# Fitting a nanobody to a LuxR-family regulator

A surface that mixes oily and polar groups sets a binder two jobs: cover the hydrophobic side chains, and find partners for the polar groups that lose their water in the process. This site on a LuxR-family regulatory protein from Actinoplanes poses that problem, with leucines and a valine lying among charged and polar residues on helices and loops.

Target sequence: MNDAFRTAPRRSRPSSELTDREVQVLTLVSHGKTNKQIGAVLYLSPATIHSHLKKVFRKLDANDRAHAVAQAFRAGMLQ

Starting nanobody: EVQLVESGGGLVQPGGSLTLSCAASGSISGFYSMAWYRQAPGKKRELVAGISNLGSTKYMDSVKGRFTISRDNAKNSVYLQMNSLRAEDTAVYYCAAVRLSSTGPDPFQYYWGQGTLVTVSS

Folding the sequences together gives this model.
């Protein structure tokens, strides 16, 4: 089996890849912003922000906003 | 400190067109949004059009289909194309930009230009 190979195929997992918009939304979450505040700045509805965060939680295997922010920092997606 | 300088205002006849430009003195890559506001005499300043750094836009209802906001990050500039101008569009137009504040309880800091006058004369 392939457990002995250190060079496993480099295929991005869905949970590890955020779009630019998703990174932007999560960055604002990391600064304590609500969906309403984020939407006001990005000219998107709060519902649209919520939809982005649902995708972020799935992609980062996160349970909530705080966990998503922590996972993003660990992965180098946020600075 | 970021400085925003508007240009392109002037006198135009109803039905005419103008392009407003706003140049930033520094990089706008850190801004989340840019916008045009306007203020007519005796009225409150109101949002005309906004554009986020990734391209989502918002327009006040009375300008939809007539005005187009665009952004050129390489030139640190934002533009407002104004077509089919009407007397009620007469106002001082202000460029605005938004970034995260590094201090205080309000997370967003707005930067404003000095304004450019648009007069639509019938």
């Amino acid at each position: 089996m392939n457990d002995a190979f250190r060079t496993a195929p480099r295929r991005s997992r869905p949970s590890s890849e955020l779009t630019d918009r998703e990174v932007q939304v999560l960055t604002l979450v990391s600064h304590g912003k609500t969906n309403k505040q984020i939407g006001a700045v990005l000219y998107l509805s709060p519902a649209t922000i919520h939809s982005h965060l649902k995708k972020v939680f799935r992609k980062l295997d996160a349970n909530d906003r705080a966990h998503a922010v922590a996972q993003a920092f660990r992965a180098g997606m946020l600075q | 400190e970021v400085q925003l300088v508007e240009s392109g205002g002037g006198l135009v006849q109803p039905g005419g067109s103008l392009t407003l430009s706003c140049a930033a003195s520094g990089s706008i890559s850190g801004f989340y949004s840019m916008a045009w506001y306007r203020q007519a005499p005796g009225k409150k300043r109101e949002l005309v059009a906004g554009i986020s750094n990734l391209g989502s836009t918002k327009y006040m209802d009375s300008v939809k289909g007539r005005f187009t906001i665009s952004r050129d990050n390489a030139k640190n500039s934002v533009y407002l194309q104004m077509n089919s101008l009407r007397a009620e569009d007469t106002a001082v137009y202000y460029c605005a930009a938004v970034r995260l504040s590094s201090t205080g309880p309000d997370p967003f800091q707005y930067y404003w230009g000095q304004g450019t006058l648009v007069t639509v004369s019938s």

Every structure and binding effect described here was computed rather than measured. Numbering runs sequentially along each chain, not by an antibody scheme.

In the starting design, the first baseline, the binding loop CDR1 met target L28, V41 and Y43. CDR2 reached target D20, R21, Q24 and L42 through L44, while CDR3 covered target L28, K33, Q37 and V41.

## Trial 1: L54Q and V98F

Consider L54Q with V98F: predicted affinity fell far below the baseline's. Binder L54 had rested against target D20 and R21, and binder V98 against target V41. The variant could not be placed reliably, so lost packing at 54 and crowding at 98 were only possible explanations.

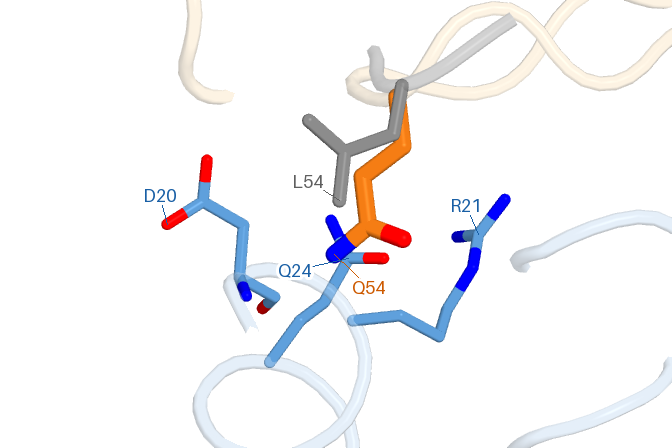
L54Q overlaid on the earlier pose near target D20, R21 and Q24, with the old side chain gray, the new one orange and target residues blue. The close-ups each come from a single predicted structure, whose polar contacts are dashed; a bond that most other predictions lack is treated as absent in the text.

## Trial 2: M34Y and L54E

According to the prediction, M34Y with L54E made the binder worse at holding the target. Binder M34 had only grazed target Y43. Glutamate at 54 may have been repelled by target D20 despite the neighboring R21, but no dependable pose emerged to show this.

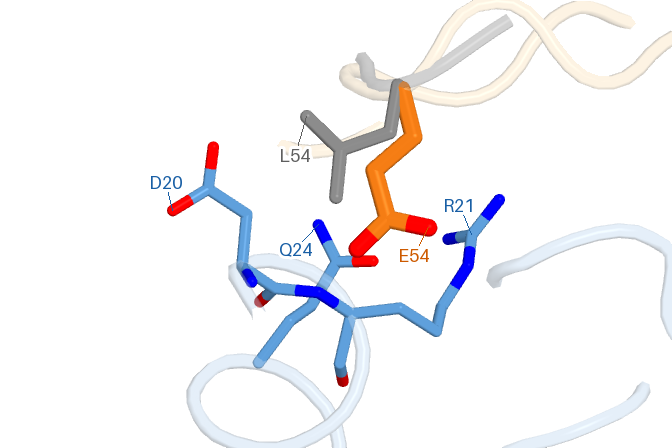
L54E overlaid on the earlier pose near target D20, R21 and Q24.

## Trial 3: K58R and F108S

Against the baseline, the K58R and F108S variant lost on predicted affinity. Binder K58 had leaned on target Y43, while binder F108 spanned target L28, K33, Q37 and V41. A small, polar serine would struggle to replace that ring, although the pose was uncertain and the arginine may have contributed.

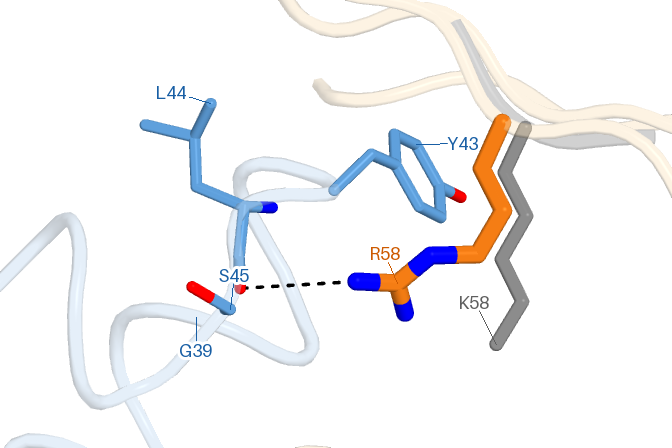
K58R beside target Y43, L44 and S45.

## Trial 4: Q109I and Y110R

Of the baseline and the Q109I and Y110R variant, neither was the better predicted binder. These CDR3 positions had no consistent target contact before or after, which probably explained their tolerance of such different chemistry. The starting design remained the baseline.

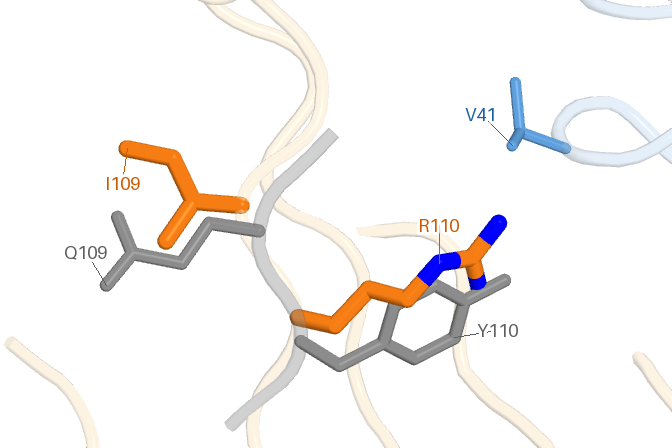
Q109I and Y110R with target V41.

## Trial 5: S52W and V98F

Predicted binding by the S52W and V98F variant trailed that of the baseline. Binder S52 had touched target L42, next to the V41 met by binder V98. Aromatic rings may have been too bulky against this helix, but the variant's placement was unresolved.

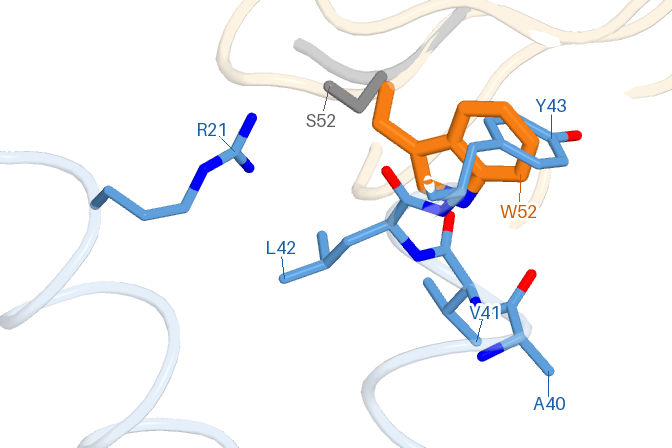
S52W overlaid on the earlier pose near target R21, V41, L42 and Y43.

## Trial 6: S52Q and T57F

Following S52Q and T57F, predicted binding was greatly reduced. Binder S52 had sat against target L42, and binder T57 had brushed target Y43. No reliable pose resulted. Another loss with a larger residue at 52 suggested limited room, though neither replacement was tested alone.

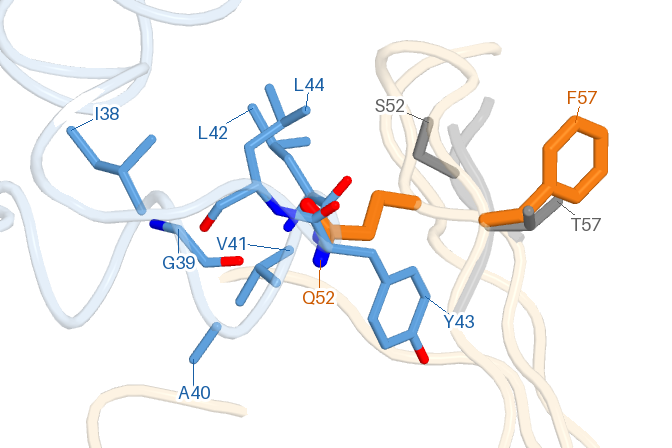
S52Q and T57F overlaid on the earlier pose along target I38 through L44.

## Trial 7: Y32L and S102Y

Consider Y32L with S102Y: predicted affinity rose far above the baseline's. In CDR1, Y32 had contacted target L28 and V41, and leucine kept only V41. In CDR3, S102 had lacked a lasting partner, whereas tyrosine reached target H31.

Leucine may have suited the aliphatic patch better than a bulky, hydroxyl-tipped ring, or the new packing on histidine may have helped. This trial could not separate the two. Both swaps entered the new baseline.

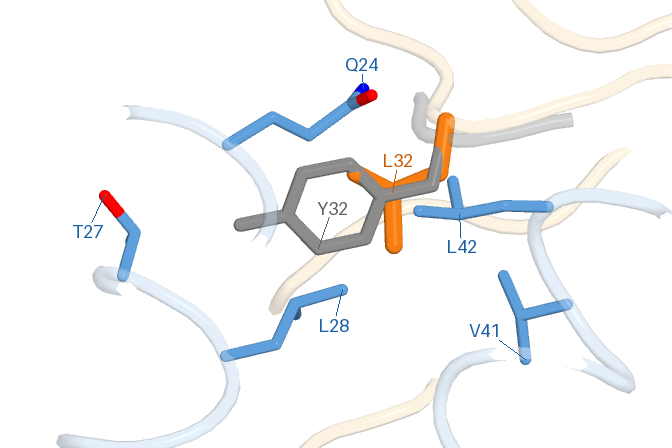
Y32L among target Q24, T27, L28, V41 and L42.

## Trial 8: N53L and S56K

According to the prediction, N53L with S56K made the binder far worse at holding the target. Binder N53 had hydrogen-bonded to target Q24, which leucine merely grazed. Binder S56 had hydrogen-bonded to target R21 and the L42 backbone, whereas lysine only lay against target Y43 and L44.

Binder S52 also lost a hydrogen bond to target R21. Dismantling this CDR2 network probably outweighed a new contact between binder L32 and target L28.

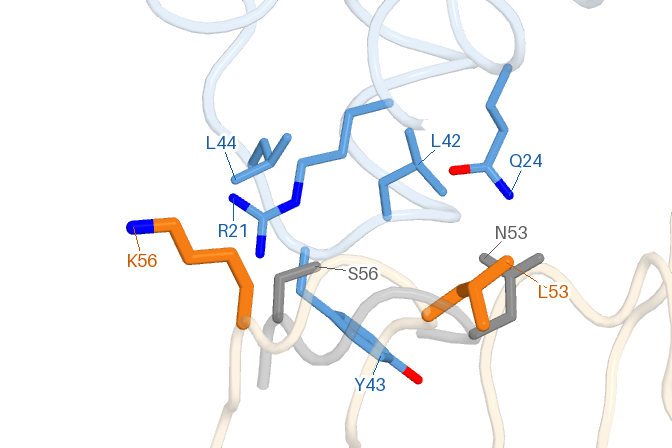
N53L and S56K with target R21, Q24, L42, Y43 and L44.

## Trial 9: S33R and D106T

Against the baseline, the S33R and D106T variant lost heavily on predicted affinity. Binder S33 had hydrogen-bonded to the backbone of target V41 and touched Y43, while binder D106 formed a salt bridge with target K33. The new pose was uncertain, but added bulk at 33 and lost charge at 106 were both plausible causes.

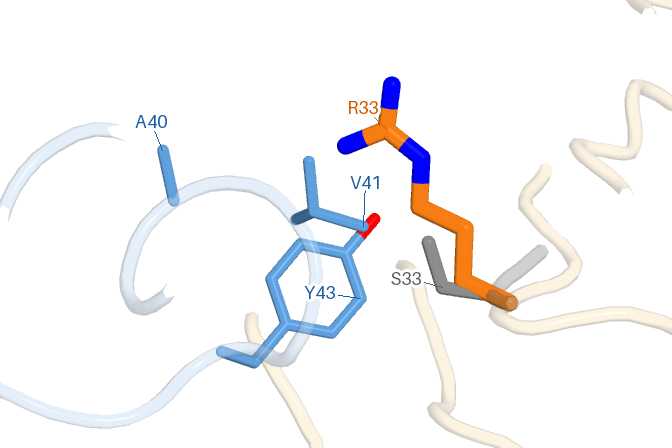
S33R near target A40, V41 and Y43.

## Trial 10: S56Q and F108I

Of the baseline and the S56Q and F108I variant, the better predicted binder was the baseline. Glutamine at 56 still touched target L44 but lacked serine's hydrogen bonds, a likely cost. Isoleucine at 108 retained the ring's partners, target L28, K33 and V41. Meanwhile, target V41 gained contact with binder V98 and lost it with binder L32.

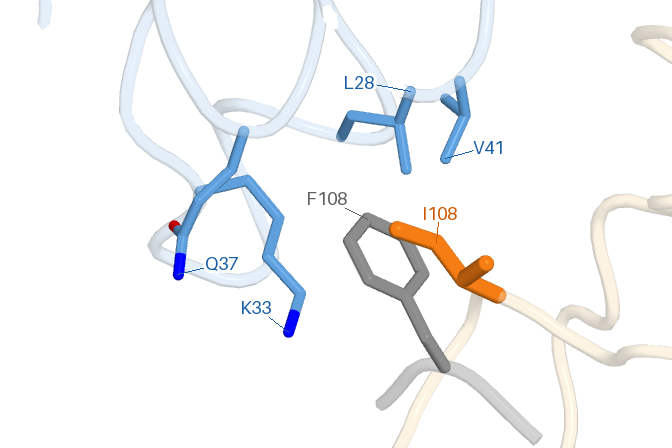
F108I with target L28, K33, Q37 and V41.

## Trial 11: S33T and G50A

Predicted binding by the S33T and G50A variant trailed far behind the baseline's. Each swap added just a methyl group near target Y43, which binder S33 had contacted and binder G50 had skimmed. Space there may have been tight, though there was no trustworthy pose to confirm it.

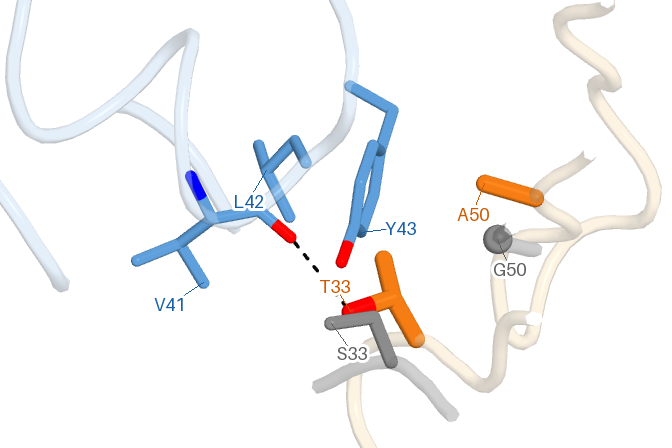
S33T and G50A beside target V41, L42 and Y43.

## Trial 12: S33I and V98I

Following S33I and V98I, computed binding was sharply reduced. Binder V98 had made only glancing contact with target V41, whereas binder S33 hydrogen-bonded to its backbone. Isoleucine has no hydroxyl to offer, making 33 the likelier culprit, but the variant could not be positioned with confidence.

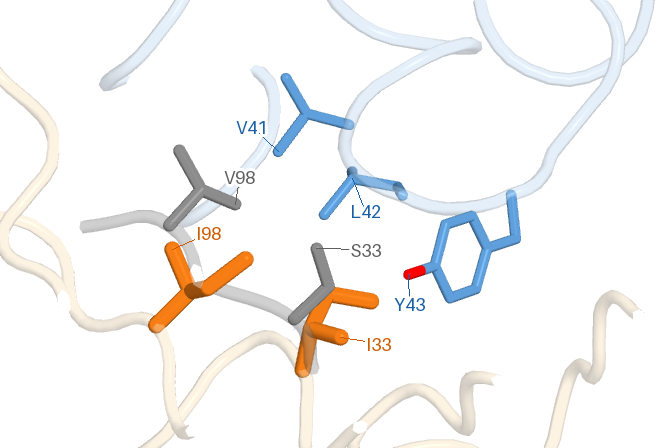
S33I and V98I beside target V41, L42 and Y43.

## Trial 13: A35I and L54R

Consider A35I with L54R: modelled affinity dropped far below the baseline's. Binder A35 had scarcely reached target Y43, and binder L54 had lain on target D20 and R21. Arginine might have repelled target R21, or isoleucine might have crowded its neighbors. An unsettled pose left the question open.

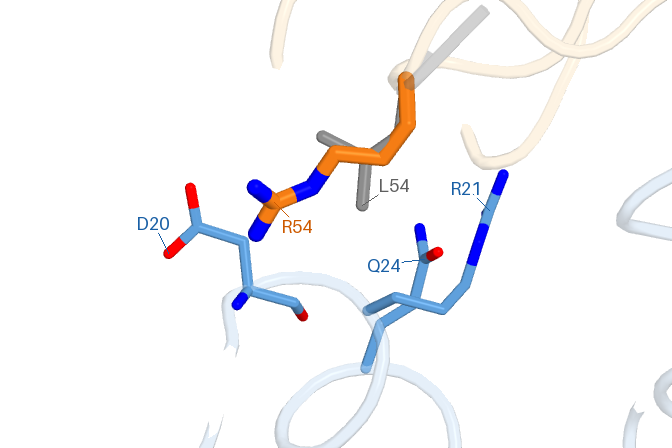
L54R overlaid on the earlier pose near target D20, R21 and Q24.

## Trial 14: Y102F and Y110R

According to the prediction, Y102F with Y110R left the binder about as good at holding the target. Phenylalanine met target H31 as tyrosine had, suggesting that the hydroxyl mattered little. Binder position 110 stayed at the fringe of target V41. Neither swap was kept.

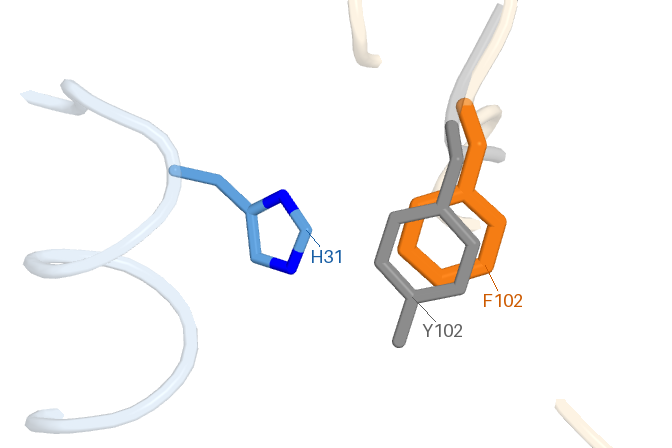
Y102F with target H31.

## Trial 15: S33T and F108I

Against the baseline, the S33T and F108I variant lost by a wide margin on predicted affinity. Threonine still touched target Y43 but, despite its hydroxyl, missed the hydrogen bond to the V41 backbone. Isoleucine held target L28 and K33 but left V41.

Elsewhere, binder S56 lost its hydrogen bond to target R21, and binder L100 traded target H31 for T27. This looked like a shift across the interface that could not be pinned on one swap.

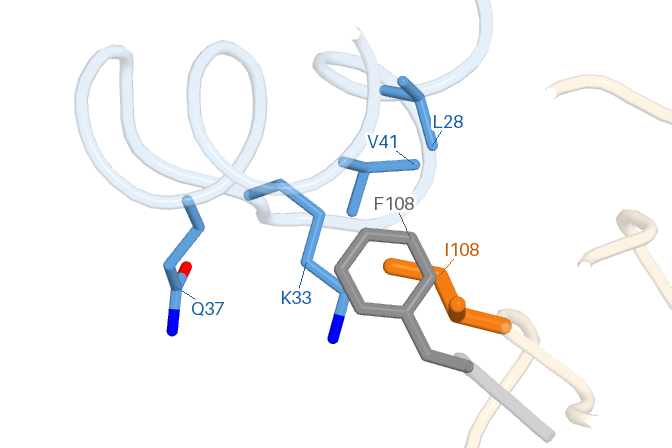
F108I among target L28, K33, Q37 and V41.

## Trial 16: F31I and Y102S

Of the baseline and the F31I and Y102S variant, the better predicted binder was the variant. Binder position 31 had no persistent target contact either way, and restoring serine at 102 gave up its packing on target H31. Those contacts did not explain the gain. Binder L32 did newly reach target L28, so F31I may have helped CDR1 settle. Both swaps were kept.

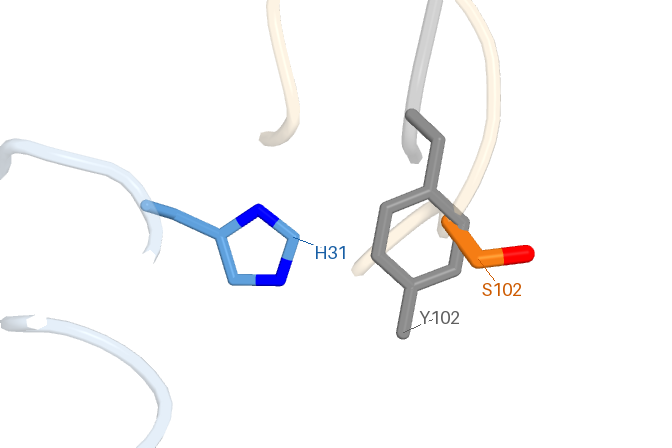
Y102S with target H31.

## What this target wants

The trial 16 design was the best overall, with a confidently modelled interface and far better predicted binding than the start.

Final sequence: EVQLVESGGGLVQPGGSLTLSCAASGSISGILSMAWYRQAPGKKRELVAGISNLGSTKYMDSVKGRFTISRDNAKNSVYLQMNSLRAEDTAVYYCAAVRLSSTGPDPFQYYWGQGTLVTVSS

It differed from the start only by F31I and Y32L, so the overall gain did not require tyrosine at 102. Neither remaining swap was tested alone.

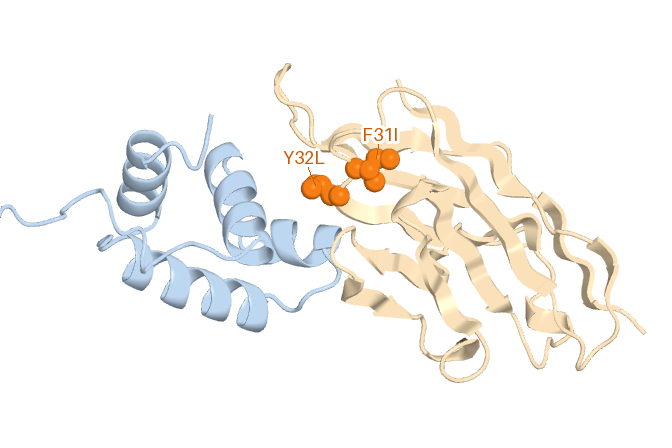
The final complex, with the target pale blue, the binder pale orange and the changed side chains, binder I31 and L32, as orange spheres.

The predictions favor aliphatic side chains at binder positions 31 and 32, with L32 against target L28. They also favor compact hydrogen-bonding residues: binder S33 for the target's V41 backbone, N53 for target Q24, and S56 for target R21 and the L42 backbone. Around these, the preferred design kept a small S52 against target L42, an uncharged L54 across target D20 and R21, and K58 along target Y43.

In CDR3, the favored arrangement has hydrophobic L100, P107 and F108 together covering target L28, H31, K33 and V41, with acidic binder D106 paired to target K33. Binder positions 109 and 110 appear permissive.

Because swaps came in pairs, the cautions are inferences. The predictions argue against enlarging the binder's serines at 33, 52 and 56, putting polar or charged groups at 54, adding bulk at 98, or giving up the ring at 108.